Fitting a nanobody to an ABC-transporter ATP-binding protein

A helix-borne tyrosine marks this site, in a largely greasy patch that also includes arginines and an aspartate. The target is an ABC-transporter ATP-binding protein from Bacillota, and the binder is a nanobody. All structures and binding changes here are computed, not measured in a lab.

Target sequence: MLTYELRDVSLTLGRKRIFSGLDLKLEGRVIGLLGPNGAGKTSLMRLLATLLRPTRGQILLHGRDIVREPAYARTRIGYVPQHFRPPGDLTGRQVLQYLGALRDVVEAERIDRCLVQTGLSRVADQAAGAYSGGTLRRLALAQALLSDPQVLLMDEPTAGLDPEEQDRFQTLVRGLAERGAQVLISTHLLAEVSQLADTAVVLHEGRILFAGPAPDLLARTGAQRLQDAYLRLLRDPALQVVGARP

Starting nanobody: QVQLVESGGGLVQAGGSLRLSCAASRRFSRKQAIAWFRQAPGKEREFVAKIIWLLGIATYGDSVKGRFTISRDKGKNTVYLQMDSLKPEDTAVYYCAAKPAWDAYGPPGEYEYWGQGTQVTVSS

Predicted structure:
């Protein structure tokens, strides 16, 4: 199922060119966006979330041009930023009430449903400053769910979490995908992609080195680890596949 | 550029009340947080109360919880600090300040706009 299509997308931030004429089709229930820091993953996520406007080109969400119609995208997208640092004096419920109001989501039932979906009901009325990193990450997911999104964009969502919290978050993501959400996860962890993703996209310095079924990335490179797969793709262009279908 | 003007300060006996007002030269935006700070002579500036313009969500410093109430009037574009059960230790210059409210995708902003302050003196 095609989620996004980027057509001739360029992005320049200040004097730094992040993307130059990027073409990409993103397909799948759970799409893993792989690459090292500095590859452009956060910039790409922000473009897809309509938090950045491309310098040129088009971005289609389910066939609709979201550069021209960002309000359409915002009602369908939830975005989980890598760093989510709410004011510590607000409770988790107040964080969701505030962000919901900014997004015209005012129903108390919707707030409660997001708290339940992310396992936050029992701590909802405690100050967010007292939350653990894992609890904050689940609150970041809860705010992304406020719009009841068809598409979830997650920027390094398990980075810095201990294994138990990583597993808990991945279980939440899997459940959302099983209930019909399309999910795009940026990560540098191949294990996370192998466990969750049906599609892999490898990004290097604003270029796509691979896009296709996640098992094919491992098979084509012969690697067991992402860093090895990534390095092999860099060293041997014959291994590279551009686009979402082989 | 926003100018903030405080008013309502003065001299009051312990146990009394005062209401401070903070008016702005331009309308507050939905995303702004407006706060009161205070500074007594020889002490560091202390957070008193904050209100988020959009929903009126308020938070308070520990020393004033239960005694002070922050509110806003959108029609008058004004933020208020109702100070009840005043104590001599509440004596300070009170400042109104404003910053962009947090938007989920970055760190909280810093207070960029400050008023000149209004003196509150609580006598024994």
């Amino acid at each position: 199922m095609l989620t996004y299509e980027l057509r001739d997308v360029s992005l320049t931030l200040g004097r730094k060119r992040i993307f130059s004429g990027l073409d990409l089709k993103l397909e799948g229930r759970v799409i893993g966006l792989l690459g090292p820091n500095g590859a452009g993953k956060t910039s790409l996520m922000r473009l897809l979330a309509t938090l950045l406007r491309p310098t040129r080109g088009q971005i289609l969400l389910h066939g609709r041009d979201i550069v021209r119609e960002p309000a359409y995208a915002r009602t369908r997208i939830g975005y989980v930023p890598q760093h989510f640092r709410p004011p510590g004096d607000l409770t988790g419920r107040q964080v969701l009430q505030y962000l919901g109001a900014l997004r015209d989501v005012v129903e108390a039932e919707r707030i409660d449903r997001c708290l339940v979906q992310t396992g936050l009901s029992r701590v909802a009325d405690q100050a967010a400053g007292a939350y653990s990193g894992g609890t904050l990450r689940r609150l970041a997911l809860a705010q992304a769910l406020l719009s009841d999104p068809q598409v979830l964009l997650m920027d390094e969502p398990t980075a810095g979490l201990d294994p138990e919290e990583q597993d808990r978050f991945q279980t939440l993501v899997r459940g959302l995908a099983e209930r019909g959400a399309q999910v795009l996860i940026s990560t540098h962890l191949l294990a996370e992609v192998s466990q969750l993703a049906d599609t892999a996209v490898v990004l290097h310095e604003g270029r796509i080195l691979f896009a296709g079924p996640a098992p094919d990335l491992l098979a084509r490179t012969g690697a067991q680890r992402l860093q090895d797969a990534y390095l092999r793709l860099l060293r041997d262009p014959a291994l590279q596949v551009v686009g979402a279908r082989p | 550029q926003v100018q903030l003007v405080e008013s309502g300060g003065g001299l009051v006996q312990a146990g009394g009340s005062l209401r401070l007002s903070c008016a702005a030269s331009r309308r507050f935006s939905r995303k702004q947080a407006i706060a009161w700070f205070r500074q007594a002579p020889g002490k560091e500036r202390e957070f008193v109360a904050k209100i988020i313009w959009l929903l009126g969500i308020a938070t308070y410093g520990d020393s004033v919880k239960g005694r002070f109430t922050i509110s806003r009037d959108k029609g008058k574009n004004t933020v208020y600090l109702q100070m009840d059960s005043l104590k001599p230790e509440d004596t300070a210059v009170y400042y109104c300040a404003a910053k962009p409210a947090w938007d989920a995708y970055g760190p909280p902003g810093e207070y960029e706009y400050w008023g000149q302050g209004t003196q509150v003196t609580v006598s024994s």

Numbering is sequential along each chain, not by an antibody scheme. Every mutation is made in the nanobody, on the running best.

Round 1. In the model, does Pro107Ser tighten or loosen the complex?

Result: Neither; predicted binding is about the same, and proline stays. This CDR3 proline has no steady contact with the target, and serine only grazes target Arg85. New contacts from binder Leu55 and Pro108 bring no net benefit.

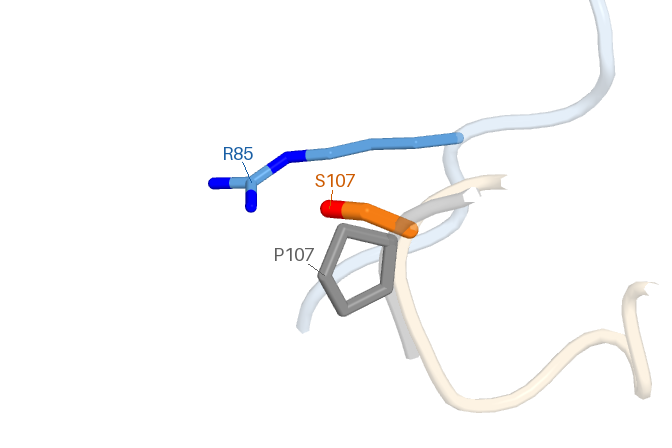
Pro107Ser beside target Arg85, with the old side chain gray, the new one orange and target residues blue. The close-ups each come from a single predicted structure, whose polar contacts are dashed; the text counts only contacts that most of the models share.

Round 2. How does binding shift, if at all, with Leu55Gly?

Result: It is predicted to shift upward, and Gly55 joins the running best. The CDR2 leucine rests on target Ala101, whereas glycine makes no lasting contact. The contacts do not explain the gain, though glycine may let the loop bend more comfortably.

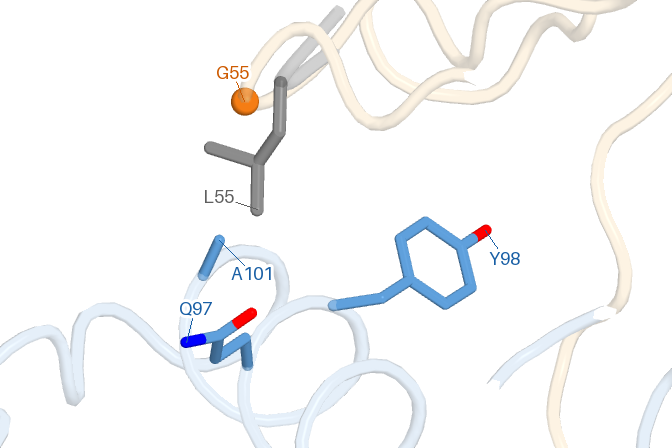
Leu55Gly near target Gln97, Tyr98 and Ala101.

Round 3. Up, down or flat: binding after Trp102Val?

Result: Far down in the prediction, so tryptophan stays. This CDR3 residue sits in a pocket of target Phe84, Arg85, Pro86, Pro87, Val95, Tyr98 and Leu99. Its side chain hydrogen-bonds to the Arg85 backbone, and its backbone to Tyr98. With valine the model cannot place the nanobody reliably, probably because so small a side chain leaves the pocket empty.

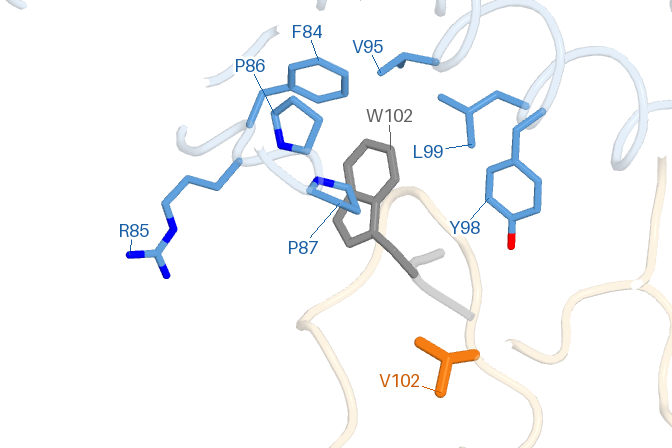
Trp102Val, laid onto the earlier design's pose, among target Phe84, Pro87, Tyr98 and Leu99.

Round 4. Is binding impaired by Trp102Leu?

Result: Yes, severely in the model, and the mutation is dropped. Again no trustworthy binding arrangement emerges. Leucine is greasy and longer than valine, but the pocket's aromatic and proline rings seem to need a broad, flat partner.

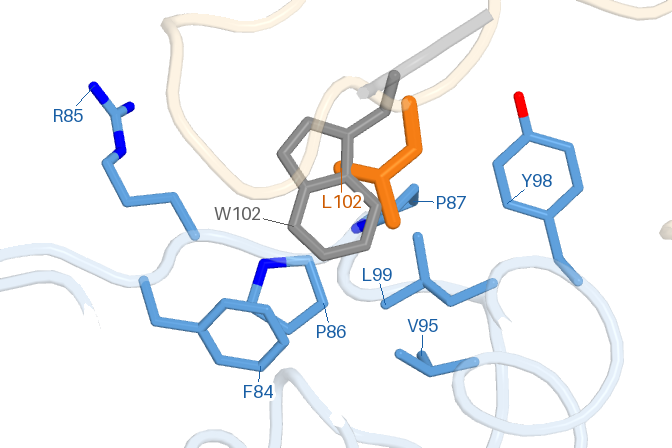
Trp102Leu with target Phe84, Pro86, Pro87 and Tyr98.

Round 5. Claim: the Trp102Phe variant binds better than the running best. Agree or disagree?

Result: Agree; predicted binding is far better, and Phe102 is carried forward. Phenylalanine gives up both hydrogen bonds and the contact with target Arg85, but keeps the rest of the pocket. Binder Leu54 also gains target Tyr98. The smaller ring may let the nanobody seat more snugly, outweighing the lost bonds.

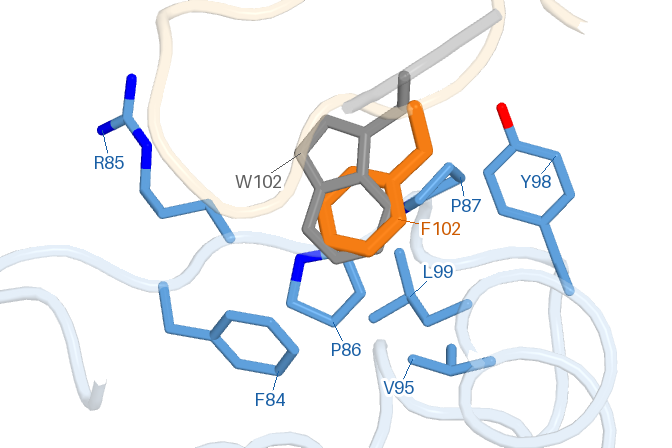
Trp102Phe with target Phe84, Arg85, Val95 and Tyr98.

Round 6. Does Leu54Phe tighten or loosen the modelled complex?

Result: It loosens it greatly, so leucine remains. This CDR2 leucine touches target Tyr98, Ala101 and Leu102, and phenylalanine loses Tyr98. Binder Arg30 also loses its hydrogen bond to the target's Ala101 backbone, while binder Lys31 and Ile52 part from target Leu102 and Leu90. The bulky ring probably pushes CDR1 and CDR2 out of position.

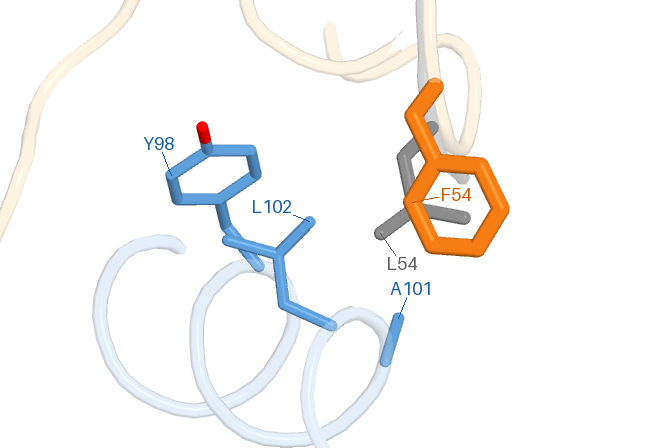
Leu54Phe against target Tyr98, Ala101 and Leu102.

Round 7. Which way, if any, does Tyr105Trp move binding?

Result: Downward in the prediction, and tyrosine is kept. In CDR3, it lies against target Leu51, Tyr79 and Pro81, hydrogen-bonds to target Arg103, and reaches target Arg46 through a backbone hydrogen bond. Tryptophan preserves the packing but neither bond, suggesting that an aromatic surface alone is not enough.

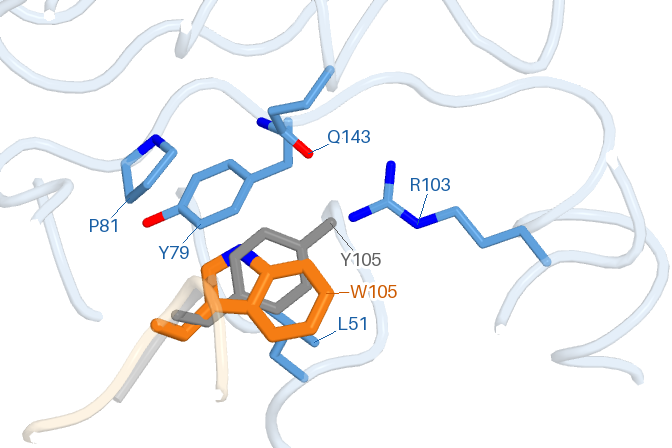
Tyr105Trp near target Leu51, Tyr79, Pro81 and Arg103.

Round 8. Binding after Phe102Tyr: up, down or flat?

Result: Sharply down in the model, so phenylalanine stays. Adding just a hydroxyl leaves the nanobody without a dependable placement. That group may crowd the pocket, or be buried without a hydrogen-bonding partner.

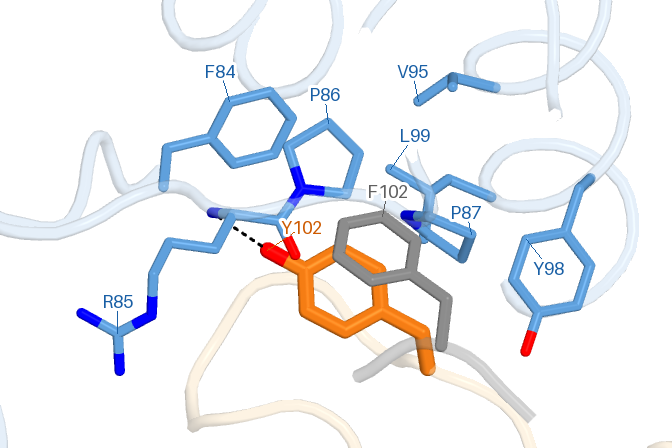
Phe102Tyr among target Phe84, Pro87, Val95 and Leu99.

Round 9. Does Ala104Pro impair binding?

Result: Not at all; computed binding is enhanced, and Pro104 joins the running best. Both side chains touch target Phe84 and Leu99, and binder Phe102 now reaches target Arg85. Proline restricts backbone rotation, so it plausibly holds CDR3 in a shape that suits the pocket.

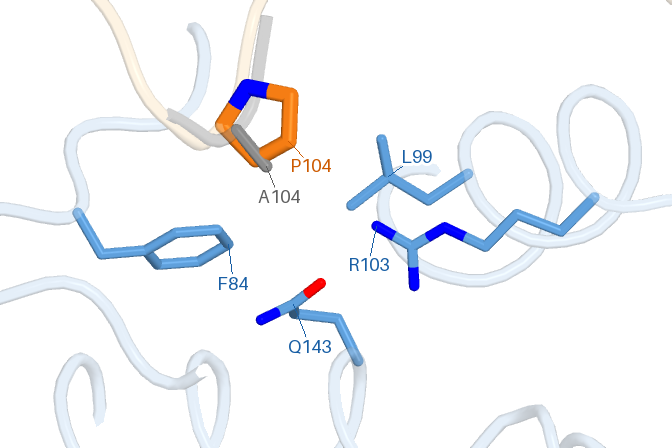
Ala104Pro beside target Phe84 and Leu99.

Round 10. Claim: with Pro104 in place, Phe102Trp improves on the running best. Agree or disagree?

Result: Disagree; it is predicted to bind worse and is set aside. Tryptophan restores its hydrogen bonds to target Arg85 and Tyr98 and touches target Val95, yet binder Leu54 loses Tyr98. This mirrors round 5 and suggests that the larger ring fills its pocket at the expense of CDR2's fit.

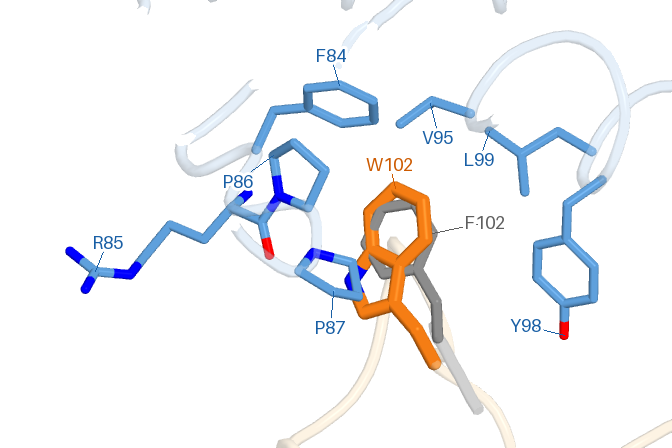
Phe102Trp with target Arg85, Val95 and Tyr98.

Round 11. In the model, is the complex tighter or looser with Lys31Phe?

Result: Much looser, so lysine stays. This CDR1 lysine leans on target Leu102, presumably through its hydrocarbon stem, while phenylalanine yields no convincing complex. The contacts do not settle why; the rigid ring may not fit, or the charge may matter.

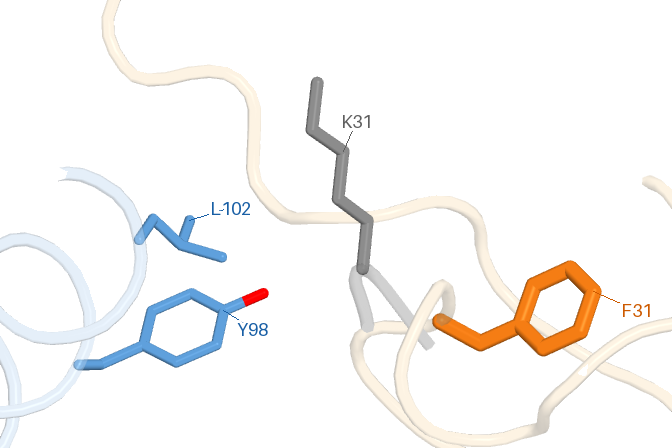
Lys31Phe near target Tyr98 and Leu102.

Round 12. How, if at all, does binding shift with Tyr105Val?

Result: Predicted binding shifts downward, and Tyr105 remains. Valine still touches target Tyr79 and Pro81, but loses Leu51 and the hydrogen bonds to Arg46 and Arg103. Both replacements at this position forfeit those bonds, which points to tyrosine's reach and hydroxyl as its advantage.

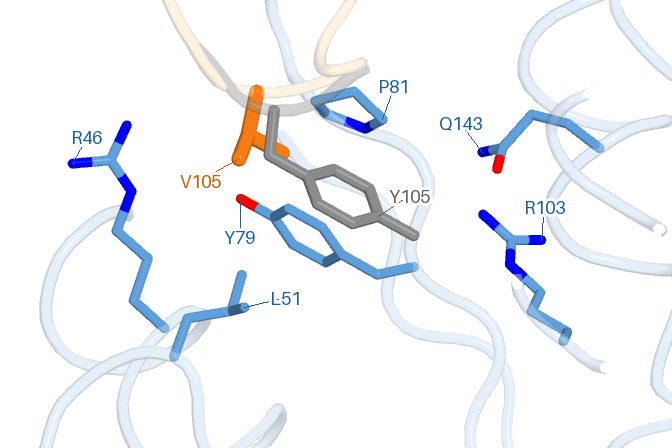
Tyr105Val with target Arg46, Leu51, Tyr79, Pro81 and Arg103.

Round 13. Up, down or flat with Pro104Leu?

Result: Down in the prediction, so proline is kept. Leucine retains target Phe84 and Leu99 and adds Pro81 and Gln143, but its neighbours shift. Binder Phe102 trades target Phe84 and Arg85 for Leu90, and binder Tyr105 loses its backbone bond to target Arg46. The extra bulk apparently displaces the loop.

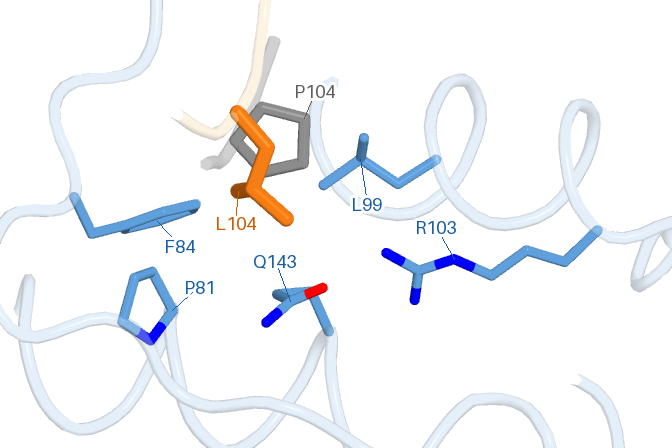
Pro104Leu among target Pro81, Phe84, Leu99 and Gln143.

Round 14. Is binding impaired by Pro104Glu?

Result: Yes, heavily in the model, and the mutation is discarded. Glutamate keeps target Phe84 and Leu99 and forms a salt bridge with target Arg103. As with leucine, however, binder Phe102 slips off target Phe84 and Arg85, and binder Tyr105 loses target Arg46. Placing a charge against greasy residues probably adds to the cost.

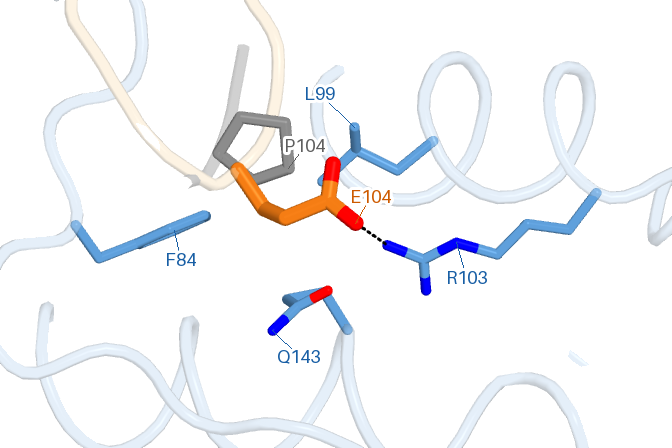
Pro104Glu near target Phe84, Leu99 and Arg103.

Round 15. Claim: Phe102Tyr, now alongside Pro104, beats the running best. Agree or disagree?

Result: Disagree; predicted binding is worse, and phenylalanine stays. This time tyrosine does settle in, touching target Arg85, Pro86, Pro87, Tyr98 and Leu99, but it loses Phe84 and makes no hydrogen bond. Pro104 may soften the penalty seen in round 8, yet the hydroxyl still appears unwelcome.

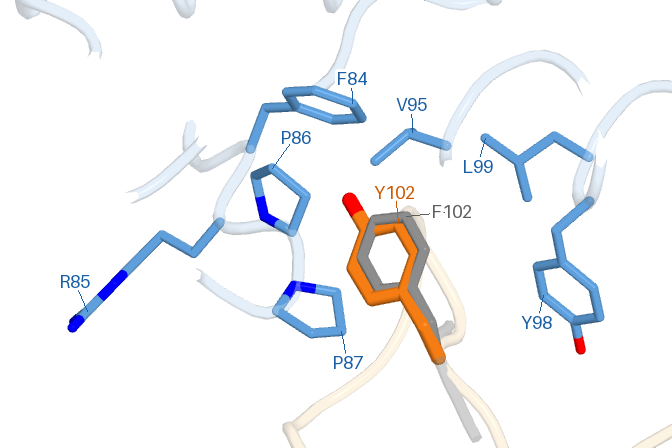
Phe102Tyr with target Phe84, Arg85, Pro87 and Tyr98.

The best design overall carries Leu55Gly + Trp102Phe + Ala104Pro. It is predicted to bind far better than the starting nanobody, with a confidently modelled interface.

Final nanobody: QVQLVESGGGLVQAGGSLRLSCAASRRFSRKQAIAWFRQAPGKEREFVAKIIWLGGIATYGDSVKGRFTISRDKGKNTVYLQMDSLKPEDTAVYYCAAKPAFDPYGPPGEYEYWGQGTQVTVSS

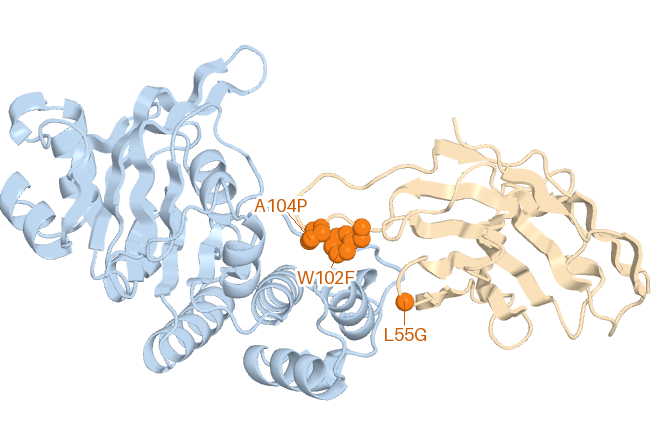
The whole final complex, with the target pale blue, the binder pale orange and the changed side chains as orange spheres.

For this target, the predictions favor an interface built around CDR3. Binder position 102 needs an aromatic ring, preferably phenylalanine, in the pocket by target Phe84, Pro86, Pro87, Tyr98 and Leu99. Position 104 does best with compact, rigid proline, and position 105 with tyrosine, which combines packing with hydrogen bonds to target Arg46 and Arg103.

Beyond CDR3, the predictions favor leucine at binder position 54 against the target helix, glycine at 55 and lysine at 31. Binder Ile52, Ile57 and Ala101 also meet target Tyr98, while binder Lys50 and Thr59 engage target Asp89, though none of these is varied here.

The models argue against valine, leucine or tyrosine at binder position 102, phenylalanine at 31 or 54, and long or charged side chains at 104. Added contacts, even a salt bridge, bring no predicted benefit here when neighbouring residues lose their fit.